A methionine at the very start of the target chain offered a binder two things at once: a flexible, nonpolar side chain to pack against and a backbone available for hydrogen bonds. It belonged to 6,7-dimethyl-8-ribityllumazine synthase from unclassified Betaproteobacteria, and lay in a site built largely from loops and helices.

Target sequence: MRLGIVASRFNEEIATPLLEQARAAARKLGVEPTIVNVPGALEIPLALQWMAQSGRFDALVAIGAVIRGDTHHFEVVANESARGVMDVALDFGLPVANGILTTEDEAQARARLGKGAEAVRVAVEMAQLKARLHEDR

Starting binder, a 115-residue nanobody (VHH): QLQLVESGGGLVQAGGSMRLSCAASRNIFAMALGWHRQAPGKQRELVAKINSAEIEYADSVKGRFTISRDNTKNTVYLQMNSLKVEDTAVYYCAAENLLKGETYWGQGTQVTVSS

Predicted complex (target, then binder):
């Protein structure tokens, strides 16, 4: 299967190992992902949309880290990036797993780096489910 | 349950070519696919493996055999060129769901290379 990953660079001390966990999970599943980097989490949904529009992928994964700082901006970024990820999935009928960490501090984010691997496993599982549901059409 | 059925085996002269096919009863695009073989009195060995990350060949077949897949037909192929007598074996198709830790095997197809 063809897997696409959109990874944001912001908070790179978290985002880099988060992405590496996603890449490692994909390799363990025998999948070589196509990885695209964007500046921040707000740029993820549009890049996902470009990948979905291409018709070249069976599933997508969003990877990023959004850590609370000056409080209101955090909520805008966290909520709108998640909404955008969901919108792409539903608009294209394509599995898009959300691996964007949204945490109160860096320590919480470091404790959740496994989310990158989990998001890849979810993307693969949803792609398998979609294929099964379409077999009898 | 996923079923795998090999076809295309038979008798061929050394130096000849043969193409094996493996048809899957369900979608296989998210699986690791491979061909193994077992010669009389020997252990089953990997011949070729294909997934999205890589293609791997046994050293004894590199440059002579090519694995490929067609996800729209749920089929994996093994193109065998420059066949040798030592390639004589039963060839098995394998599909591995690495997410679930499940491996499925075909019944095998005999390939006989005559001198």
């Amino acid at each position: 299967m063809r897997l696409g990953i959109v990874a944001s660079r912001f908070n790179e001390e978290i985002a880099t190992p988060l992405l590496e966990q996603a890449r490692a999970a994909a390799r363990k599943l025998g999948v070589e992902p196509t990885i695209v980097n964007v500046p921040g989490a707000l740029e993820i949904p549009l890049a996902l949309q470009w990948m979905a529009q291409s018709g070249r992928f069976d599933a997508l994964v969003a990877i990023g880290a959004v850590i609370r700082g000056d409080t209101h901006h955090f909520e805008v970024v966290a909520n709108e990036s998640a909404r955008g990820v969901m919108d792409v999935a539903l608009d294209f009928g394509l599995p898009v797993a959300n691996g964007i960490l949204t945490t109160e501090d860096e320590a919480q984010a470091r404790a959740r780096l496994g989310k990158g691997a989990e998001a890849v496993r979810v993307a693969v599982e949803m792609a398998q489910l979609k294929a099964r549901l379409h077999e009898d059409r | 349950q996923l079923q795998l059925v090999e076809s295309g085996g038979g008798l061929v002269q050394a130096g000849g070519s043969m193409r094996l096919s493996c048809a899957a009863s369900r979608n296989i695009f998210a699986m690791a696919l491979g061909w193994h073989r077992q010669a009389p009195g020997k252990q089953r060995e990997l011949v070729a493996k294909i997934n999205s990350a890589e293609i791997e060949y046994a050293d004894s077949v590199k440059g002579r055999f090519t694995i490929s897949r067609d996800n729209t037909k749920n089929t994996v192929y093994l193109q065998m060129n420059s066949l040798k007598v030592e390639d004589t074996a039963v060839y098995y198709c394998a599909a591995e769901n690495l997410l679930k830790g499940e491996t499925y095997w075909g019944q095998g197809t005999q390939v006989t290379v005559s001198s």

All structures and binding effects described here were predicted by computation, and none was measured in a laboratory. Residues are numbered sequentially along each chain, not by an antibody scheme. Each step made substitutions in the best design so far, called the reference.

## Step 1: F29Y

The binder's F29, in CDR1, lay against target M1, D58, A127 and A131 and shared a backbone hydrogen bond with M1. Were the binder to take on F29Y, the predicted result would be a loss of binding. The variant could not be placed reliably on the target. Tyrosine's extra hydroxyl may have been costly to bury in this mostly nonpolar patch.

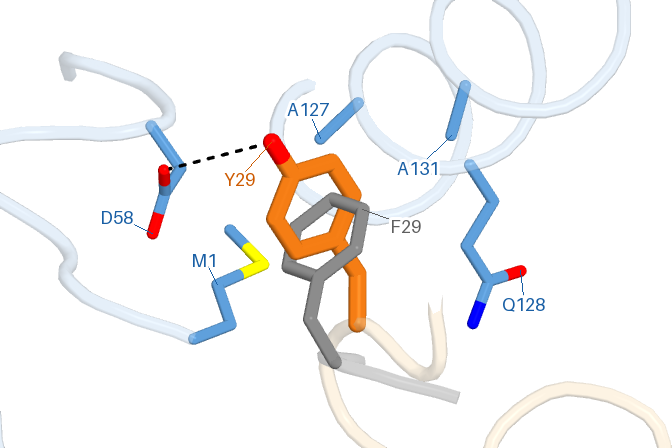
F29Y, with the old side chain in gray, the new one in orange and target M1, D58, A127, Q128 and A131 in blue. Dashes in these pictures mark polar contacts in a single prediction; a bond that most other predictions lack is treated as absent in the text.

## Step 2: S52F and L98F

S52 in CDR2 hydrogen-bonded to the backbones of target M1 and G30, while L98 in CDR3 rested on target L29. The computed effect of S52F with L98F on binding was negative. No dependable complex emerged. Phenylalanine cannot replace serine's side-chain hydrogen bond, although either new ring could have been responsible.

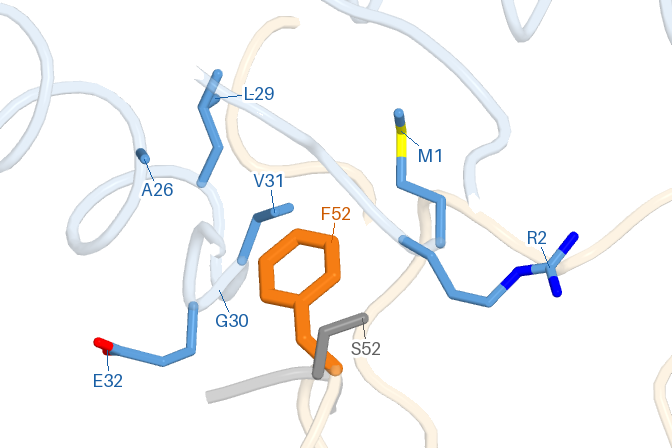
S52F overlaid on the earlier design's pose, near target M1, R2 and L29 to E32.

## Step 3: F29V and L98W

F29V shrank the side chain facing target M1, D58, A127 and A131, and L98W enlarged the one touching target L29. In the prediction, the pair rendered the binder less potent at binding than the reference. The new contacts were uncertain. Valine may have underfilled its patch, or tryptophan may have crowded the end of a target helix.

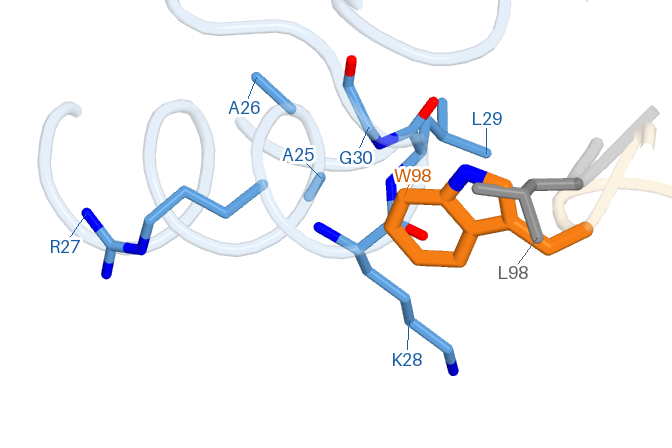
L98W overlaid on the earlier design's pose, beside target A25 to G30.

## Step 4: N27M and F29N

Both substitutions fell in CDR1, where N27 touched target A131 and E135, with a backbone hydrogen bond to the latter, and F29 covered the patch around target M1. In terms of predicted binding, N27M with F29N was a setback, and the starting design remained the reference. The model settled on no clear arrangement. A polar amide was plausibly a poor substitute for the ring, but its effect could not be separated from that of N27M.

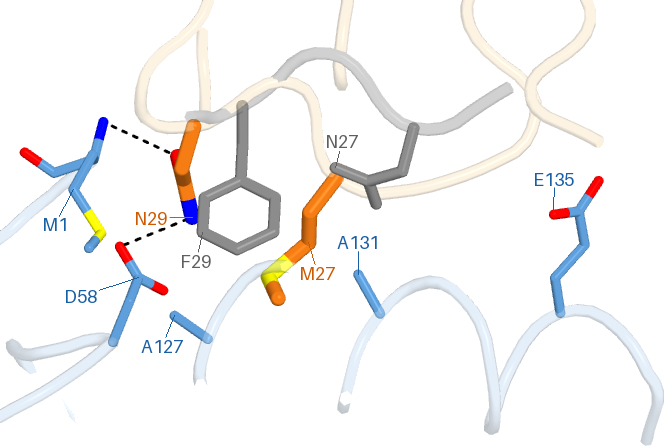
F29N and N27M with target M1, D58, A127, A131 and E135.

## Step 5: K100Y

K100 in CDR3 held its positive charge close to another, on target R132. Predicted affinity for the K100Y variant went up, and it became the reference. Y100 only grazed target E125 and Q128, and the binder's R26 stopped packing against E135. With so little new contact, the gain probably came from relieving charge repulsion.

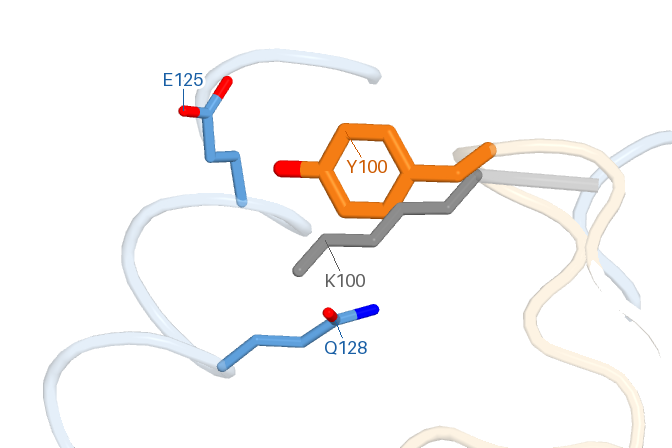
K100Y with target E125 and Q128.

## Step 6: S52K

In the new reference, S52 nestled against target M1 and still hydrogen-bonded to the M1 and G30 backbones. The prediction classed S52K as strongly affinity-reducing. No trustworthy binding mode was found. Lysine was probably too long to reproduce a hydrogen bond made at such close range.

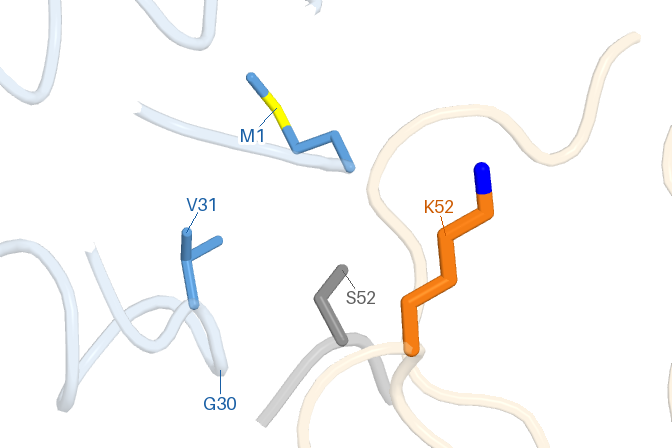
S52K overlaid on the earlier design's pose, with target M1, G30 and V31.

## Step 7: F29L

F29L put a branched aliphatic group in place of the ring that touched target M1, D58, A127 and A131. Were the binder to adopt it, the modelled result would be improved binding, and so it was carried forward. Leucine gave up D58, kept the other three contacts and added a backbone hydrogen bond to target Q128, while the binder's A30 gained contact with M1. A smaller but still nonpolar side chain may have let CDR1 settle differently.

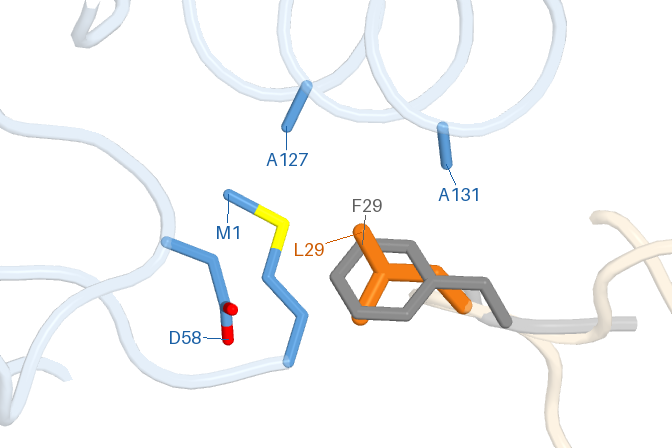
F29L with target M1, D58, A127 and A131.

## Step 8: A30F and S52D

The binder's A30 touched target M1 and Q128, and S52 hydrogen-bonded to the M1 and G30 backbones. The predicted effect of A30F with S52D was positive, and both entered the reference.

F30 reached further, adding target A127 and A131. D52 kept the hydrogen bond to M1 and the backbone pairing with G30, though not serine's additional bond to G30. The binder's L29 gained a backbone hydrogen bond with M1 but left A127, and N27 lost its A131 contact and its backbone bond to E135. Broader nonpolar coverage may have outweighed these losses, but neither substitution was tested alone.

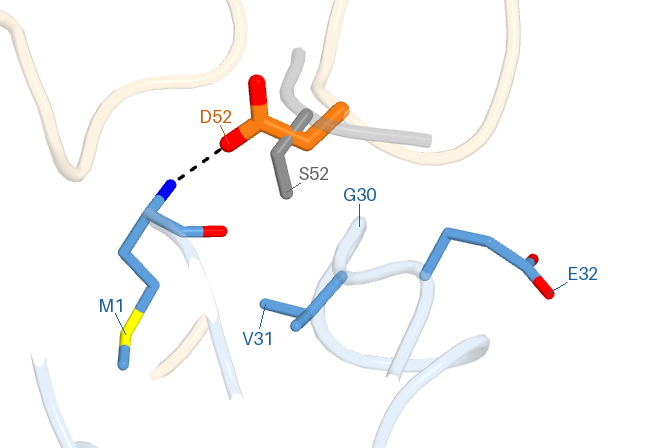
S52D with target M1, G30, V31 and E32.

## Step 9: N51A

N51 in CDR2 lay against G30 in a target loop. Trimming it with N51A was predicted to render the binder far less potent at binding than the reference. The variant had no well-defined position on the target. One contact hardly explained so large a loss, though the polar side chain may have helped to shape CDR2.

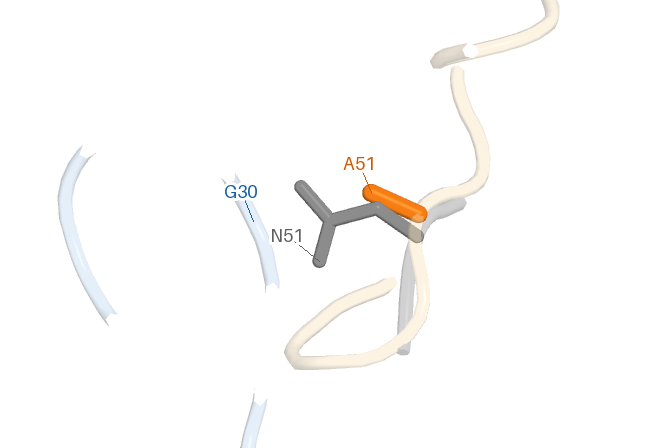
N51A with target G30.

## Step 10: N51Y and D52L

This pair replaced N51, beside target G30, and D52, which hydrogen-bonded to the M1 and G30 backbones. In terms of computed binding, N51Y with D52L fell far behind the reference. Its contacts could not be assigned reliably. Leucine's side chain cannot form a hydrogen bond, and tyrosine may have been too bulky so near the target backbone.

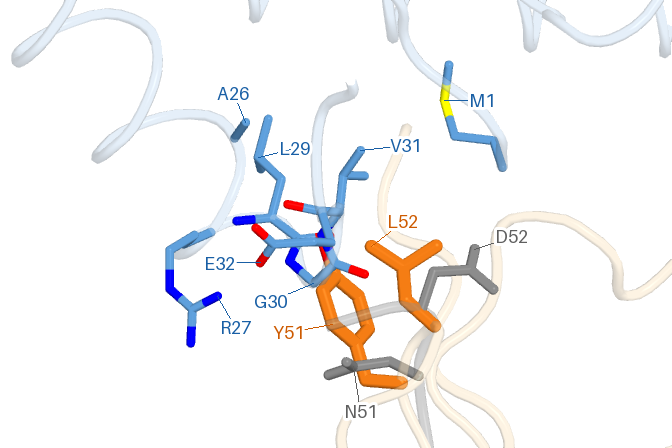
D52L and N51Y overlaid on the earlier design's pose, near target M1 and L29 to E32.

## Step 11: N51T

N51T exchanged the amide touching target G30 for a branched side chain bearing a hydroxyl. Predicted affinity went down. T51 still touched G30, and the binder's R26 and N27 regained contacts around target E135, but its L29 lost the backbone bond with M1 and F30 withdrew from A131. Branching close to the backbone may have shifted the binder at the expense of more valuable contacts.

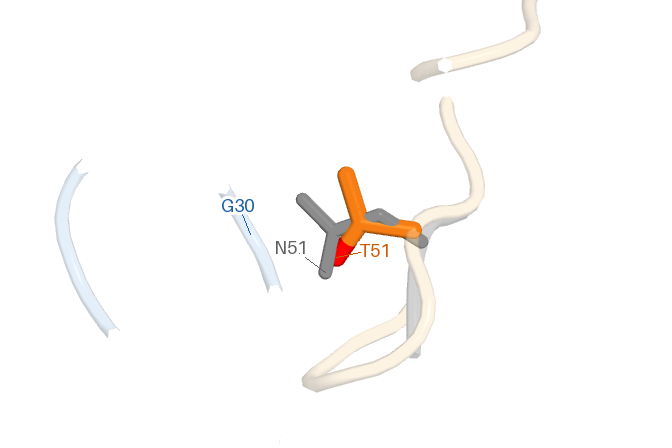
N51T with target G30.

## Step 12: R26Y and L98Q

R26 in CDR1 only brushed target E135, whereas L98 leaned on target L29. The R26Y and L98Q variant was classed by prediction as strongly affinity-reducing. It yielded no reliable complex. Giving up a leucine-to-leucine contact for a polar amide seemed the likelier cause, although R26Y could not be ruled out.

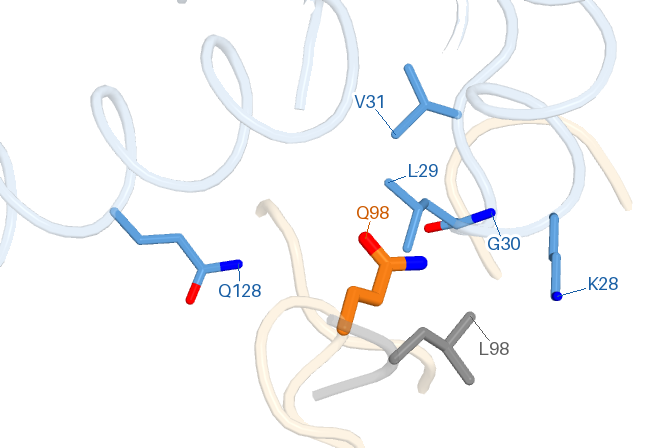
L98Q overlaid on the earlier design's pose, with target K28 to V31 and Q128.

## Step 13: N97H

N97 in CDR3 formed a hydrogen bond with Q128 on a target helix. Were the binder to take on N97H, the expected result would be a large loss of binding. How the variant would sit remained unclear. Histidine can also form hydrogen bonds, but its larger ring may not have matched the amide's geometry.

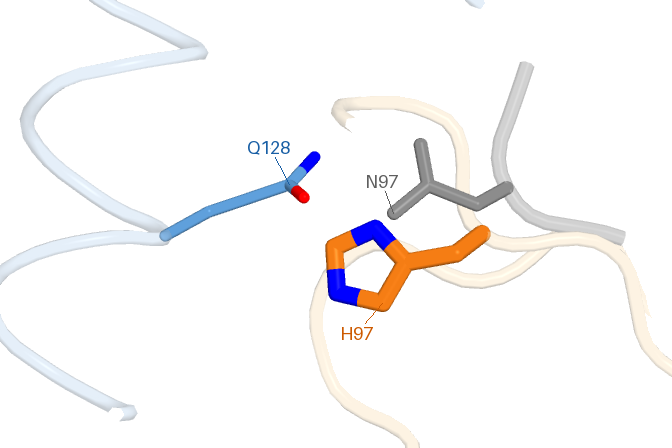
N97H overlaid on the earlier design's pose, with target Q128.

## Step 14: L29F and N51S

The binder's L29 touched target M1 and paired with its backbone, while N51 rested on G30. The modelled effect of L29F with N51S was positive, making this variant the reference.

The restored F29 kept both M1 interactions and added target D58 and A131, and S51 stayed on G30. N27 recovered its backbone bond to E135 and L99 gained contact with target R121, while F30 left A127 and A131 and D52 ceased packing against M1. Because leucine had been favored in step 7, the preference at position 29 may have depended on its neighbors, or serine may have supplied the gain.

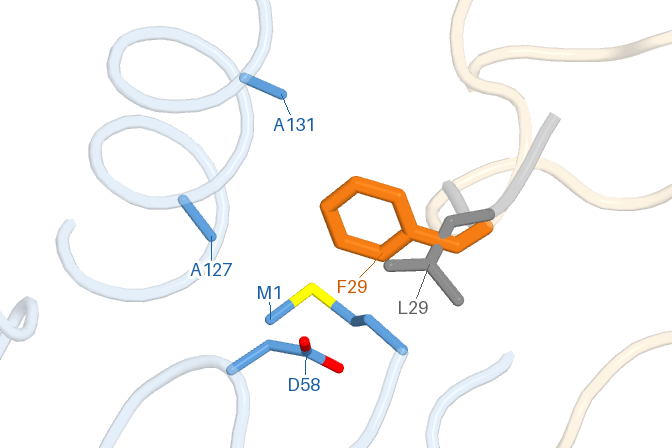
L29F with target M1, D58, A127 and A131.

## Step 15: L99N

L99 in CDR3 bridged two helical stretches of the target, touching L29 in one and R121, V124 and E125 in the other. Predicted affinity for L99N went down sharply. No convincing placement was obtained. Asparagine was probably too polar for a surface formed by leucine, valine and the carbon stems of charged side chains.

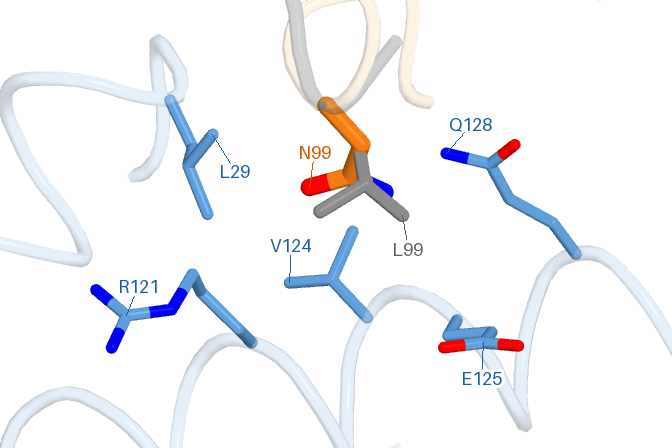
L99N overlaid on the earlier design's pose, with target L29, R121, V124, E125 and Q128.

## Step 16: S51D

S51D introduced a negative charge where serine touched target G30. The computation classed it as strongly affinity-reducing, so serine stayed. The variant's bound structure was unresolved. A carboxylate may have been hard to accommodate next to the target backbone and the binder's own D52.

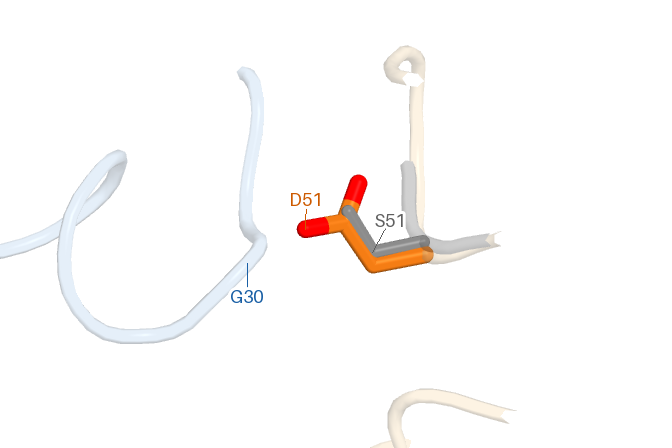
S51D with target G30.

## The resulting design

The best design came from step 14 and was predicted to bind far better than the start, with a confidently modelled interface. It carried A30F, N51S, S52D and K100Y, with position 29 back at phenylalanine.

Final sequence: QLQLVESGGGLVQAGGSMRLSCAASRNIFFMALGWHRQAPGKQRELVAKISDAEIEYADSVKGRFTISRDNTKNTVYLQMNSLKVEDTAVYYCAAENLLYGETYWGQGTQVTVSS

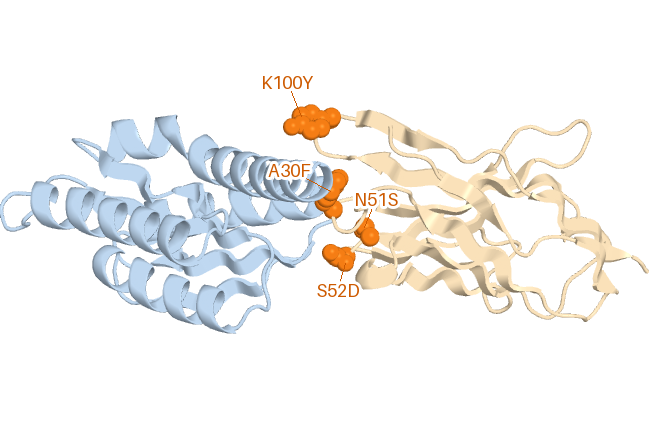
The whole final complex, with the target in pale blue, the binder in pale orange and side chains that differ from the start as orange spheres.

## What this target wanted

The predictions favored nonpolar cover for target M1 and the nearby helix, supplied by phenylalanine or leucine at binder position 29 and, in the best design, phenylalanine at 30. In CDR2 they favored compact polar residues that let the backbones of positions 52 and 53 pair with target G30: uncharged serine or asparagine at 51, and aspartate or serine at 52 to hydrogen-bond with the M1 backbone. In CDR3 they favored keeping N97 for target Q128 and leucines at 98 and 99 for the surface around target L29, with an uncharged tyrosine in place of the lysine near R132.

The predictions argued against tyrosine at 29, alanine, threonine or aspartate at 51, lysine at 52, histidine at 97 and asparagine at 99. Valine or asparagine at 29, large nonpolar groups at 52, and aromatic rings or glutamine at 98 also looked worth avoiding, though that evidence came only from paired substitutions.